# Side-chain choices in a nanobody against an anti-sigma-factor antagonist

The target was an anti-sigma-factor antagonist from Streptomyces. Its binding site was a mostly helical surface, where aromatic and aliphatic side chains lay among aspartates and glutamines.

Target sequence: MISAVPSPDDAEPPAAVPVVAEFERSGCWVVQAQGALDSDTVDPLYLAMWQAAACHDVVVLDAGAVTFGDSSFLGLLIQVHQQTRLRIAAPGTALRRLFSMAGVDAVLECHPTLEEALAAPR

Starting nanobody sequence: QVQLVESGGGLVQPGGSLRLSCAASGFTISDYLMIWVRQAPGKGPEWIAYIRKDKIYFKDDSTKGRFTISRDNAKNTLYLQMTSLKPEDTALYYCARGNFDVNRPKYRGPGTQVTVSS

Modelled complex:
Amino acid sequence: MISAVPSPDDAEPPAAVPVVAEFERSGCWVVQAQGALDSDTVDPLYLAMWQAAACHDVVVLDAGAVTFGDSSFLGLLIQVHQQTRLRIAAPGTALRRLFSMAGVDAVLECHPTLEEALAAPR
Amino acid sequence: QVQLVESGGGLVQPGGSLRLSCAASGFTISDYLMIWVRQAPGKGPEWIAYIRKDKIYFKDDSTKGRFTISRDNAKNTLYLQMTSLKPEDTALYYCARGNFDVNRPKYRGPGTQVTVSS
Repeated sequence: MISAVPSPDDAEPPAAVPVVAEFERSGCWVVQAQGALDSDTVDPLYLAMWQAAACHDVVVLDAGAVTFGDSSFLGLLIQVHQQTRLRIAAPGTALRRLFSMAGVDAVLECHPTLEEALAAPR
Repeated sequence: QVQLVESGGGLVQPGGSLRLSCAASGFTISDYLMIWVRQAPGKGPEWIAYIRKDKIYFKDDSTKGRFTISRDNAKNTLYLQMTSLKPEDTALYYCARGNFDVNRPKYRGPGTQVTVSS
């Protein structure tokens, strides 16, 4: 009666898991992401970041292993930014270009390393 | 106006089953990321599972083997079938529409209570 939708075991998983880890450190909630983040892969990160923003005053996205982001990823970051204090740690060249081209580099709080993002004053 | 209304919660003994429904109006659920979320007393919200474009993901393996997420597009309704319920599953369960566009507000329903107790 219910469910014409295949179970997760019937479908090939996405190539890489977008969320590597989540943990509390230095009063911040850290979400560690990886890989190429686009409309096909971003949903698990969206859910992790949404839950983090609902539960924590400061959320740090560790973007050191993120290789690509598109408009879906950018939209997620803006949404989280509006809900809580969001810090982006270690964005690579691709992400820094994305932020600059979208005109949000003055809006998003970026730090060159996770350690600096965790140490930043309020 | 976008609305989400959950039903199907209740009191159930450990090992029992429930099917939750989330009736949506004001939008077409097959066009969106749809999420089941629960919130246990004294805790923050915890997403459980989502469905988008027939891709389904569960946050934890422990719920993946016991819970099934689905939708009926003709009824514009999202479902969560729960089996082998445990006391730690006690929570307010609600559905939500995901939104990656800052110009579209996030929506959730008021939720339906699930209580698993002897």

Every structure and effect reported here was computed, not measured. Residues are numbered sequentially along each chain rather than by an antibody convention. Each mutant was made from the running best, initially the starting nanobody, and compared with it.

## CDR1 and CDR2 around target Leu47

Mutant I35D behaved in the predictions as a compromised binder. In CDR1, binder Ile35 had rested against target Leu47, and with aspartate there the nanobody could not be placed reliably. A charge beside a leucine probably cost hydration and gained little in return.

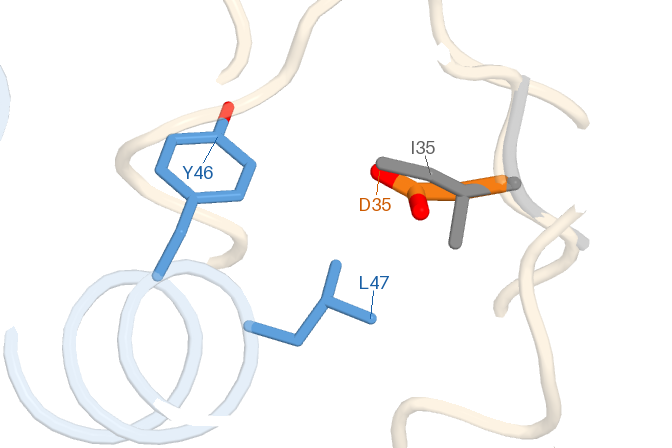
I35D is laid onto the earlier pose, with the old side chain gray, the new one orange, and target Tyr46 and Leu47 blue. Each close-up shows one of several predicted models, with close polar atoms joined by dashes; a bond that most other predictions lack is treated as absent in the text.

Mutant Y50R led to a loss of predicted affinity. Binder Tyr50, in CDR2, had covered target Asp43, Pro44 and Leu47, whereas arginine gave no dependable pose. Although arginine can pair with aspartate, its flexible, charged side chain seemed a poor replacement for a ring lying over proline and leucine.

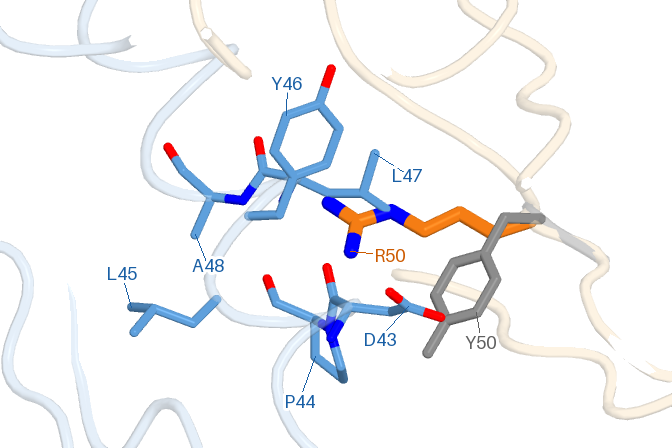
Y50R is laid onto the earlier pose beside target residues Asp43 through Ala48.

All told, the Y50F mutant was predicted to bind more weakly. Removing only the hydroxyl was enough to leave the binding geometry uncertain. No hydrogen bond to the target had been assigned to that group, so the contacts did not explain its importance.

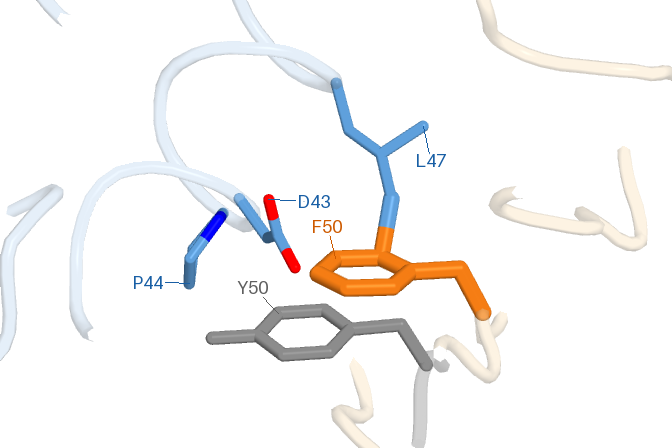
Y50F is shown with target Asp43, Pro44 and Leu47.

## The CDRs along the helix bearing target Tyr46

For G98I, the prediction amounted to a neutral change. Binder Gly98, in CDR3, had only grazed target Tyr46. Isoleucine lay against both Tyr46 and Leu47, and binder Phe100 gained a backbone hydrogen bond to target Gln79. However, binder Leu33, Val102 and Lys106 lost their packing with target Tyr46, Ile78 and Trp50, respectively. Gains and losses may have cancelled, and glycine was retained.

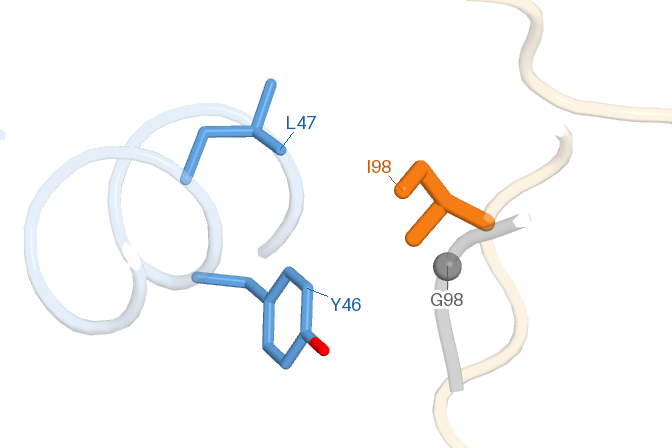
G98I is shown with target Tyr46 and Leu47.

The substitution I35T was made, and the outcome was a decline in predicted binding. Isoleucine's contact with target Leu47 gave way to an uncertain pose. Threonine is branched like isoleucine but smaller and polar, so this result and I35D together suggested a need for nonpolar bulk.

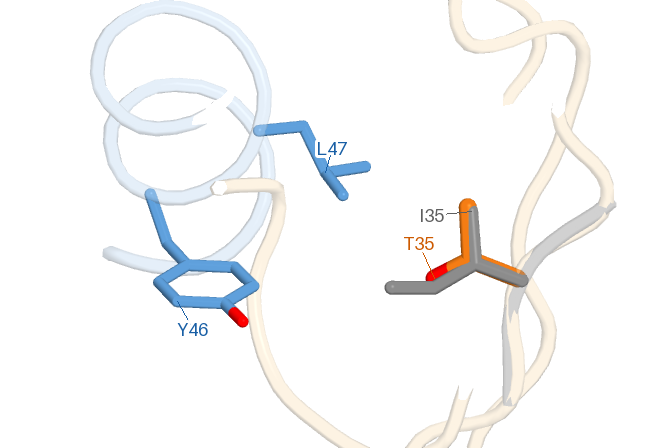
I35T is laid onto the earlier pose near target Tyr46 and Leu47.

The double mutant Y50V/K55G behaved as a weaker binder in the predictions, and no reliable complex emerged. Valine probably could not span target Asp43, Pro44 and Leu47 as the ring had. Binder Lys55 had only brushed target Asp40, but glycine might have loosened CDR2, and the two effects could not be separated.

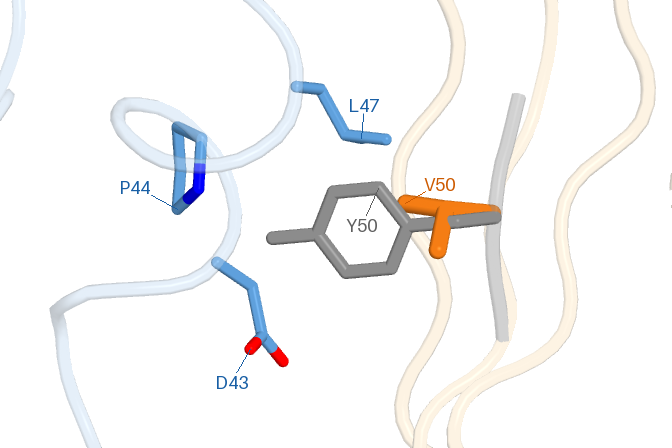
Y50V is laid onto the earlier pose with target Asp43, Pro44 and Leu47.

Mutant F100Y brought a gain in predicted affinity. In CDR3, binder Phe100 had nestled among target Val42, Asp43, Tyr46 and Leu76. Tyrosine exchanged the Leu76 contact for target Ser72 and kept the rest, adding a side-chain hydrogen bond to Asp43 and a backbone one to target Gln79. A ring with a polar tip appeared to suit this partly polar patch, and the mutant became the running best.

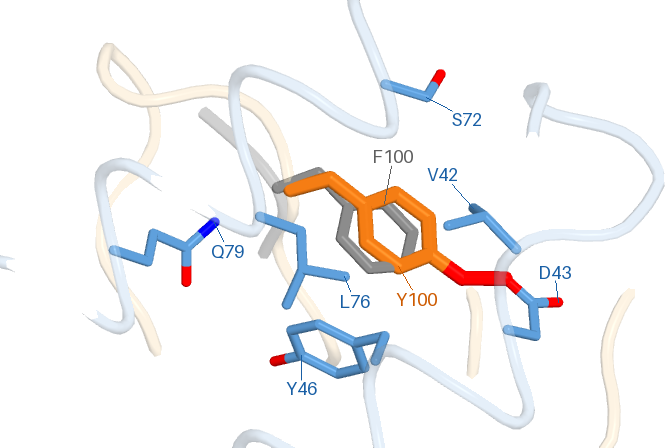
F100Y is shown among target Val42, Asp43, Tyr46, Ser72, Leu76 and Gln79.

Overall, the L33D mutant was expected to bind far more weakly. Binder Leu33, in CDR1, had leaned on target Asp43 and Tyr46, and its replacement left no trustworthy pose. Aspartate probably both removed nonpolar packing and repelled the target's carboxylate.

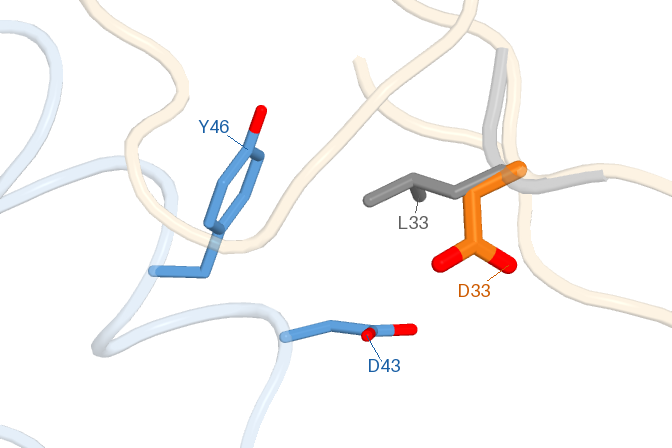
L33D is laid onto the earlier pose beside target Asp43 and Tyr46.

For Y50W, the computed result was a setback. Tryptophan still met target Asp43, Pro44 and Leu47, but the nanobody shifted, perhaps to accommodate the larger ring. Touching the same residues was thus no guarantee of an equally good fit, and tyrosine stayed.

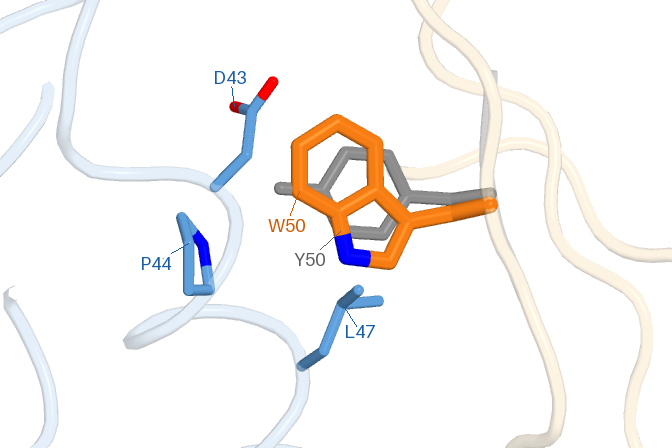
Y50W is shown against target Asp43, Pro44 and Leu47.

## CDR3 around target Gln79 and Trp50

The substitution D101L was introduced, and predicted binding declined. Old and new side chains alike made only glancing contact with target Gln79. The pose moved, however, and binder Asn99 lost its backbone hydrogen bond to Gln79 while binder Lys106 left target Trp50. The aspartate may have helped indirectly, by supporting the shape of the loop.

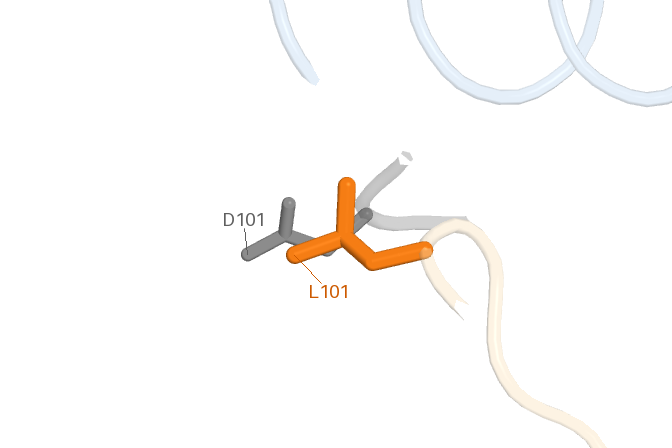
D101L is shown with no target residue near enough to be drawn.

Mutant Y100L was modelled as a compromised binder. Leucine kept the contact with target Tyr46 but gave up tyrosine's packing against Val42, Asp43 and Ser72 and the hydrogen bonds to Asp43 and Gln79. Since phenylalanine had also reached across this patch, broad coverage seemed to depend on an aromatic ring.

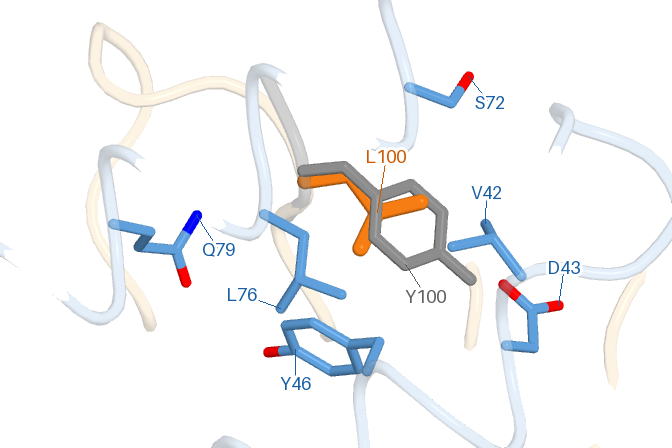
Y100L is shown among target Val42, Asp43, Tyr46, Ser72, Leu76 and Gln79.

Mutant A96Y left predicted affinity about level. Binder Ala96 had made no consistent contact, whereas tyrosine reached target Trp50. Meanwhile, binder Lys106 lost its contact with that tryptophan, and binder Asn99 its backbone hydrogen bond to target Tyr46. The added bulk apparently just traded interactions, and it was not carried forward.

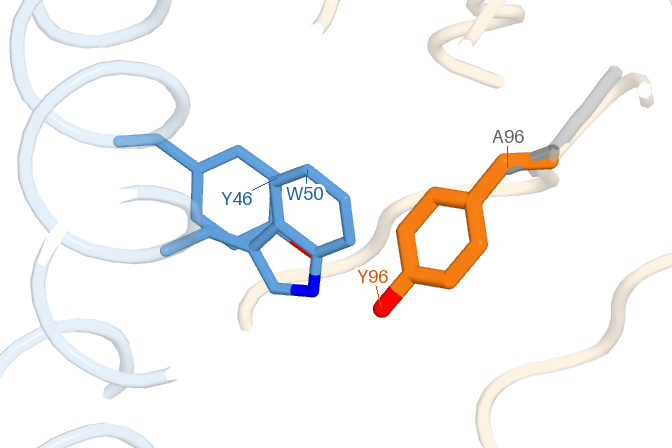
A96Y is shown with target Tyr46 and Trp50.

All told, the K106P mutant was predicted to bind more strongly. Lysine had lain against target Trp50, while proline, in a shifted pose, only skimmed target Tyr46 and Gln79. These contacts did not account for the gain, although proline may have restricted CDR3 to a favorable shape. K106P joined F100Y in the running best.

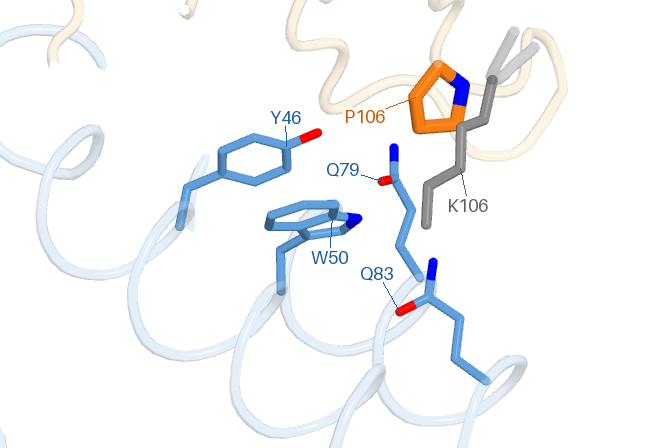
K106P is shown with target Tyr46, Trp50, Gln79 and Gln83.

## CDR2 opposite target Asp43

For R52G, the prediction was a large setback. Binder Arg52 had formed a salt bridge with target Asp43, and with glycine no convincing pose remained. Loss of the charge pair was the likely cause, though added loop flexibility could have contributed.

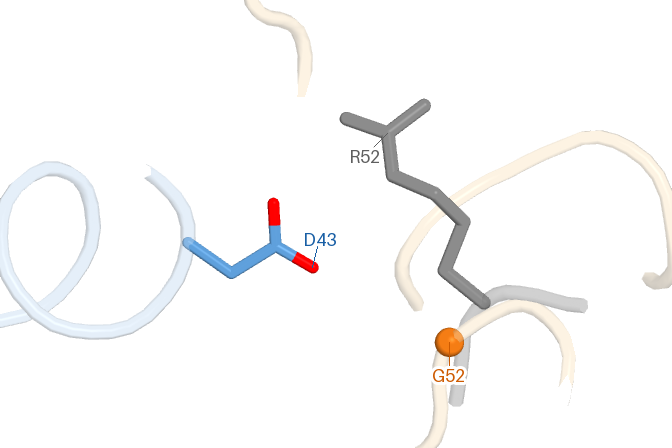
R52G is shown with target Asp43.

## CDR3 over target Tyr46, Leu47 and Trp50

The substitutions G98M and N99S were made together, and the outcome was a large improvement in predicted binding. Where glycine had scarcely reached target Tyr46, methionine stretched across Tyr46, Leu47 and Trp50. Serine kept asparagine's backbone hydrogen bond to target Gln79 and restored the one to Tyr46, while binder Tyr57 gained contact with target Pro44. A long, flexible, nonpolar side chain plausibly fitted this surface better than the branched isoleucine tried in an earlier background. Neither substitution was tested alone, however, so the credit belonged to the pair, and both entered the running best.

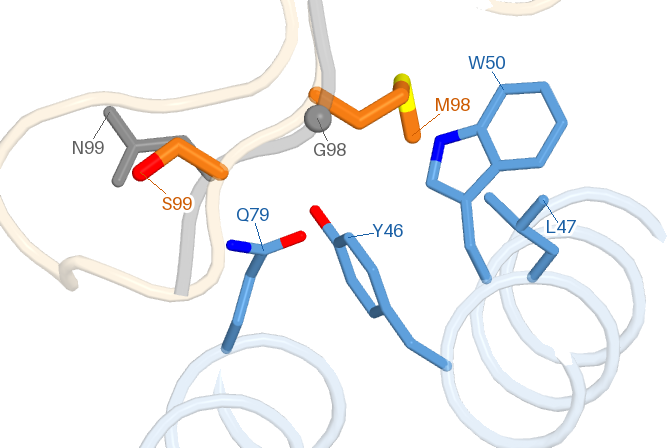
G98M and N99S are shown with target Tyr46, Leu47, Trp50 and Gln79.

Mutant S99D behaved in the predictions much like the running best. Aspartate preserved the hydrogen bonds to target Tyr46 and Gln79, presumably because they came from the backbone. Binder Tyr100 lost its hydrogen bond to target Asp43, which suggested that this bond was dispensable in that setting. Serine was retained.

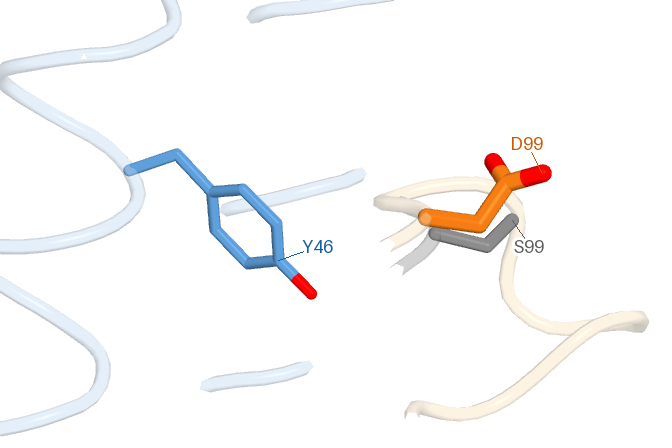
S99D is shown beside target Tyr46.

The double mutant M98F/P106L produced a large loss of predicted affinity. Phenylalanine met target Tyr46, Leu47 and Trp50 as methionine had, while leucine lay against Trp50 in place of proline's contact with target Gln79. Binder Arg52 gained packing against target Asp43, but binder Leu33, Tyr57 and Tyr100 lost theirs with target Tyr46, Pro44 and Gly75, respectively. The rigid ring, the removal of proline, or both may have disturbed the wider fit. Neither substitution was kept.

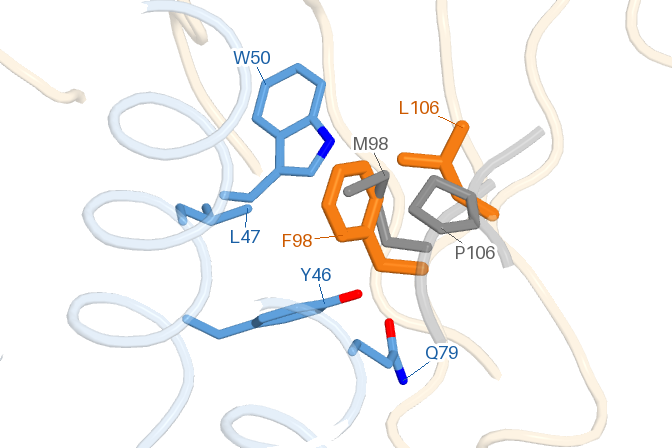
M98F and P106L are shown with target Tyr46, Leu47, Trp50 and Gln79.

## The whole interface

The best design overall carried G98M, N99S, F100Y and K106P. It was predicted to bind far better than the starting nanobody, and its interface was modelled with confidence.

Final nanobody sequence: QVQLVESGGGLVQPGGSLRLSCAASGFTISDYLMIWVRQAPGKGPEWIAYIRKDKIYFKDDSTKGRFTISRDNAKNTLYLQMTSLKPEDTALYYCARMSYDVNRPPYRGPGTQVTVSS

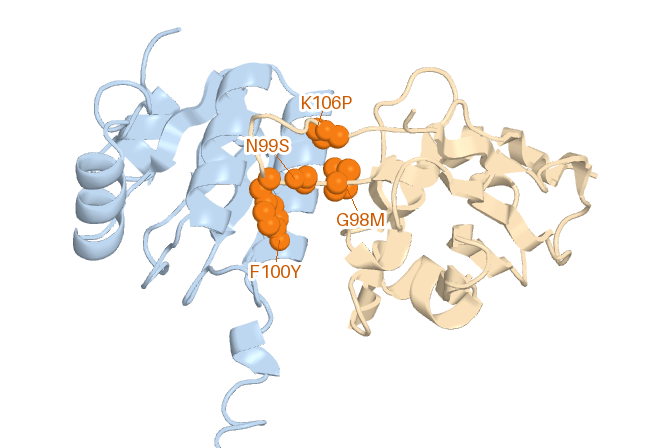
The final complex is shown with the target pale blue, the binder pale orange, and side chains that differ from the start as orange spheres.

The predictions favored nonpolar cover for target Tyr46, Leu47 and Trp50, supplied by binder Leu33, Ile35 and a flexible Met98. Around target Asp43, they favored a positive Arg52 and tyrosines at binder positions 50 and 100. Binder position 99 bonded through its backbone and accepted serine or aspartate, while proline was preferred to lysine at 106. Binder Val37 and Pro45 against target Trp50, and binder Trp47 and Lys59 at target Gln51, extended the interface but were never varied.

The predictions disfavored aspartate at binder position 33, small polar or acidic residues at 35, every tested replacement of Tyr50, glycine at 52, leucine at 100 or 101, and the combination of Phe98 with Leu106. They favored new packing when the surrounding contacts were preserved along with it.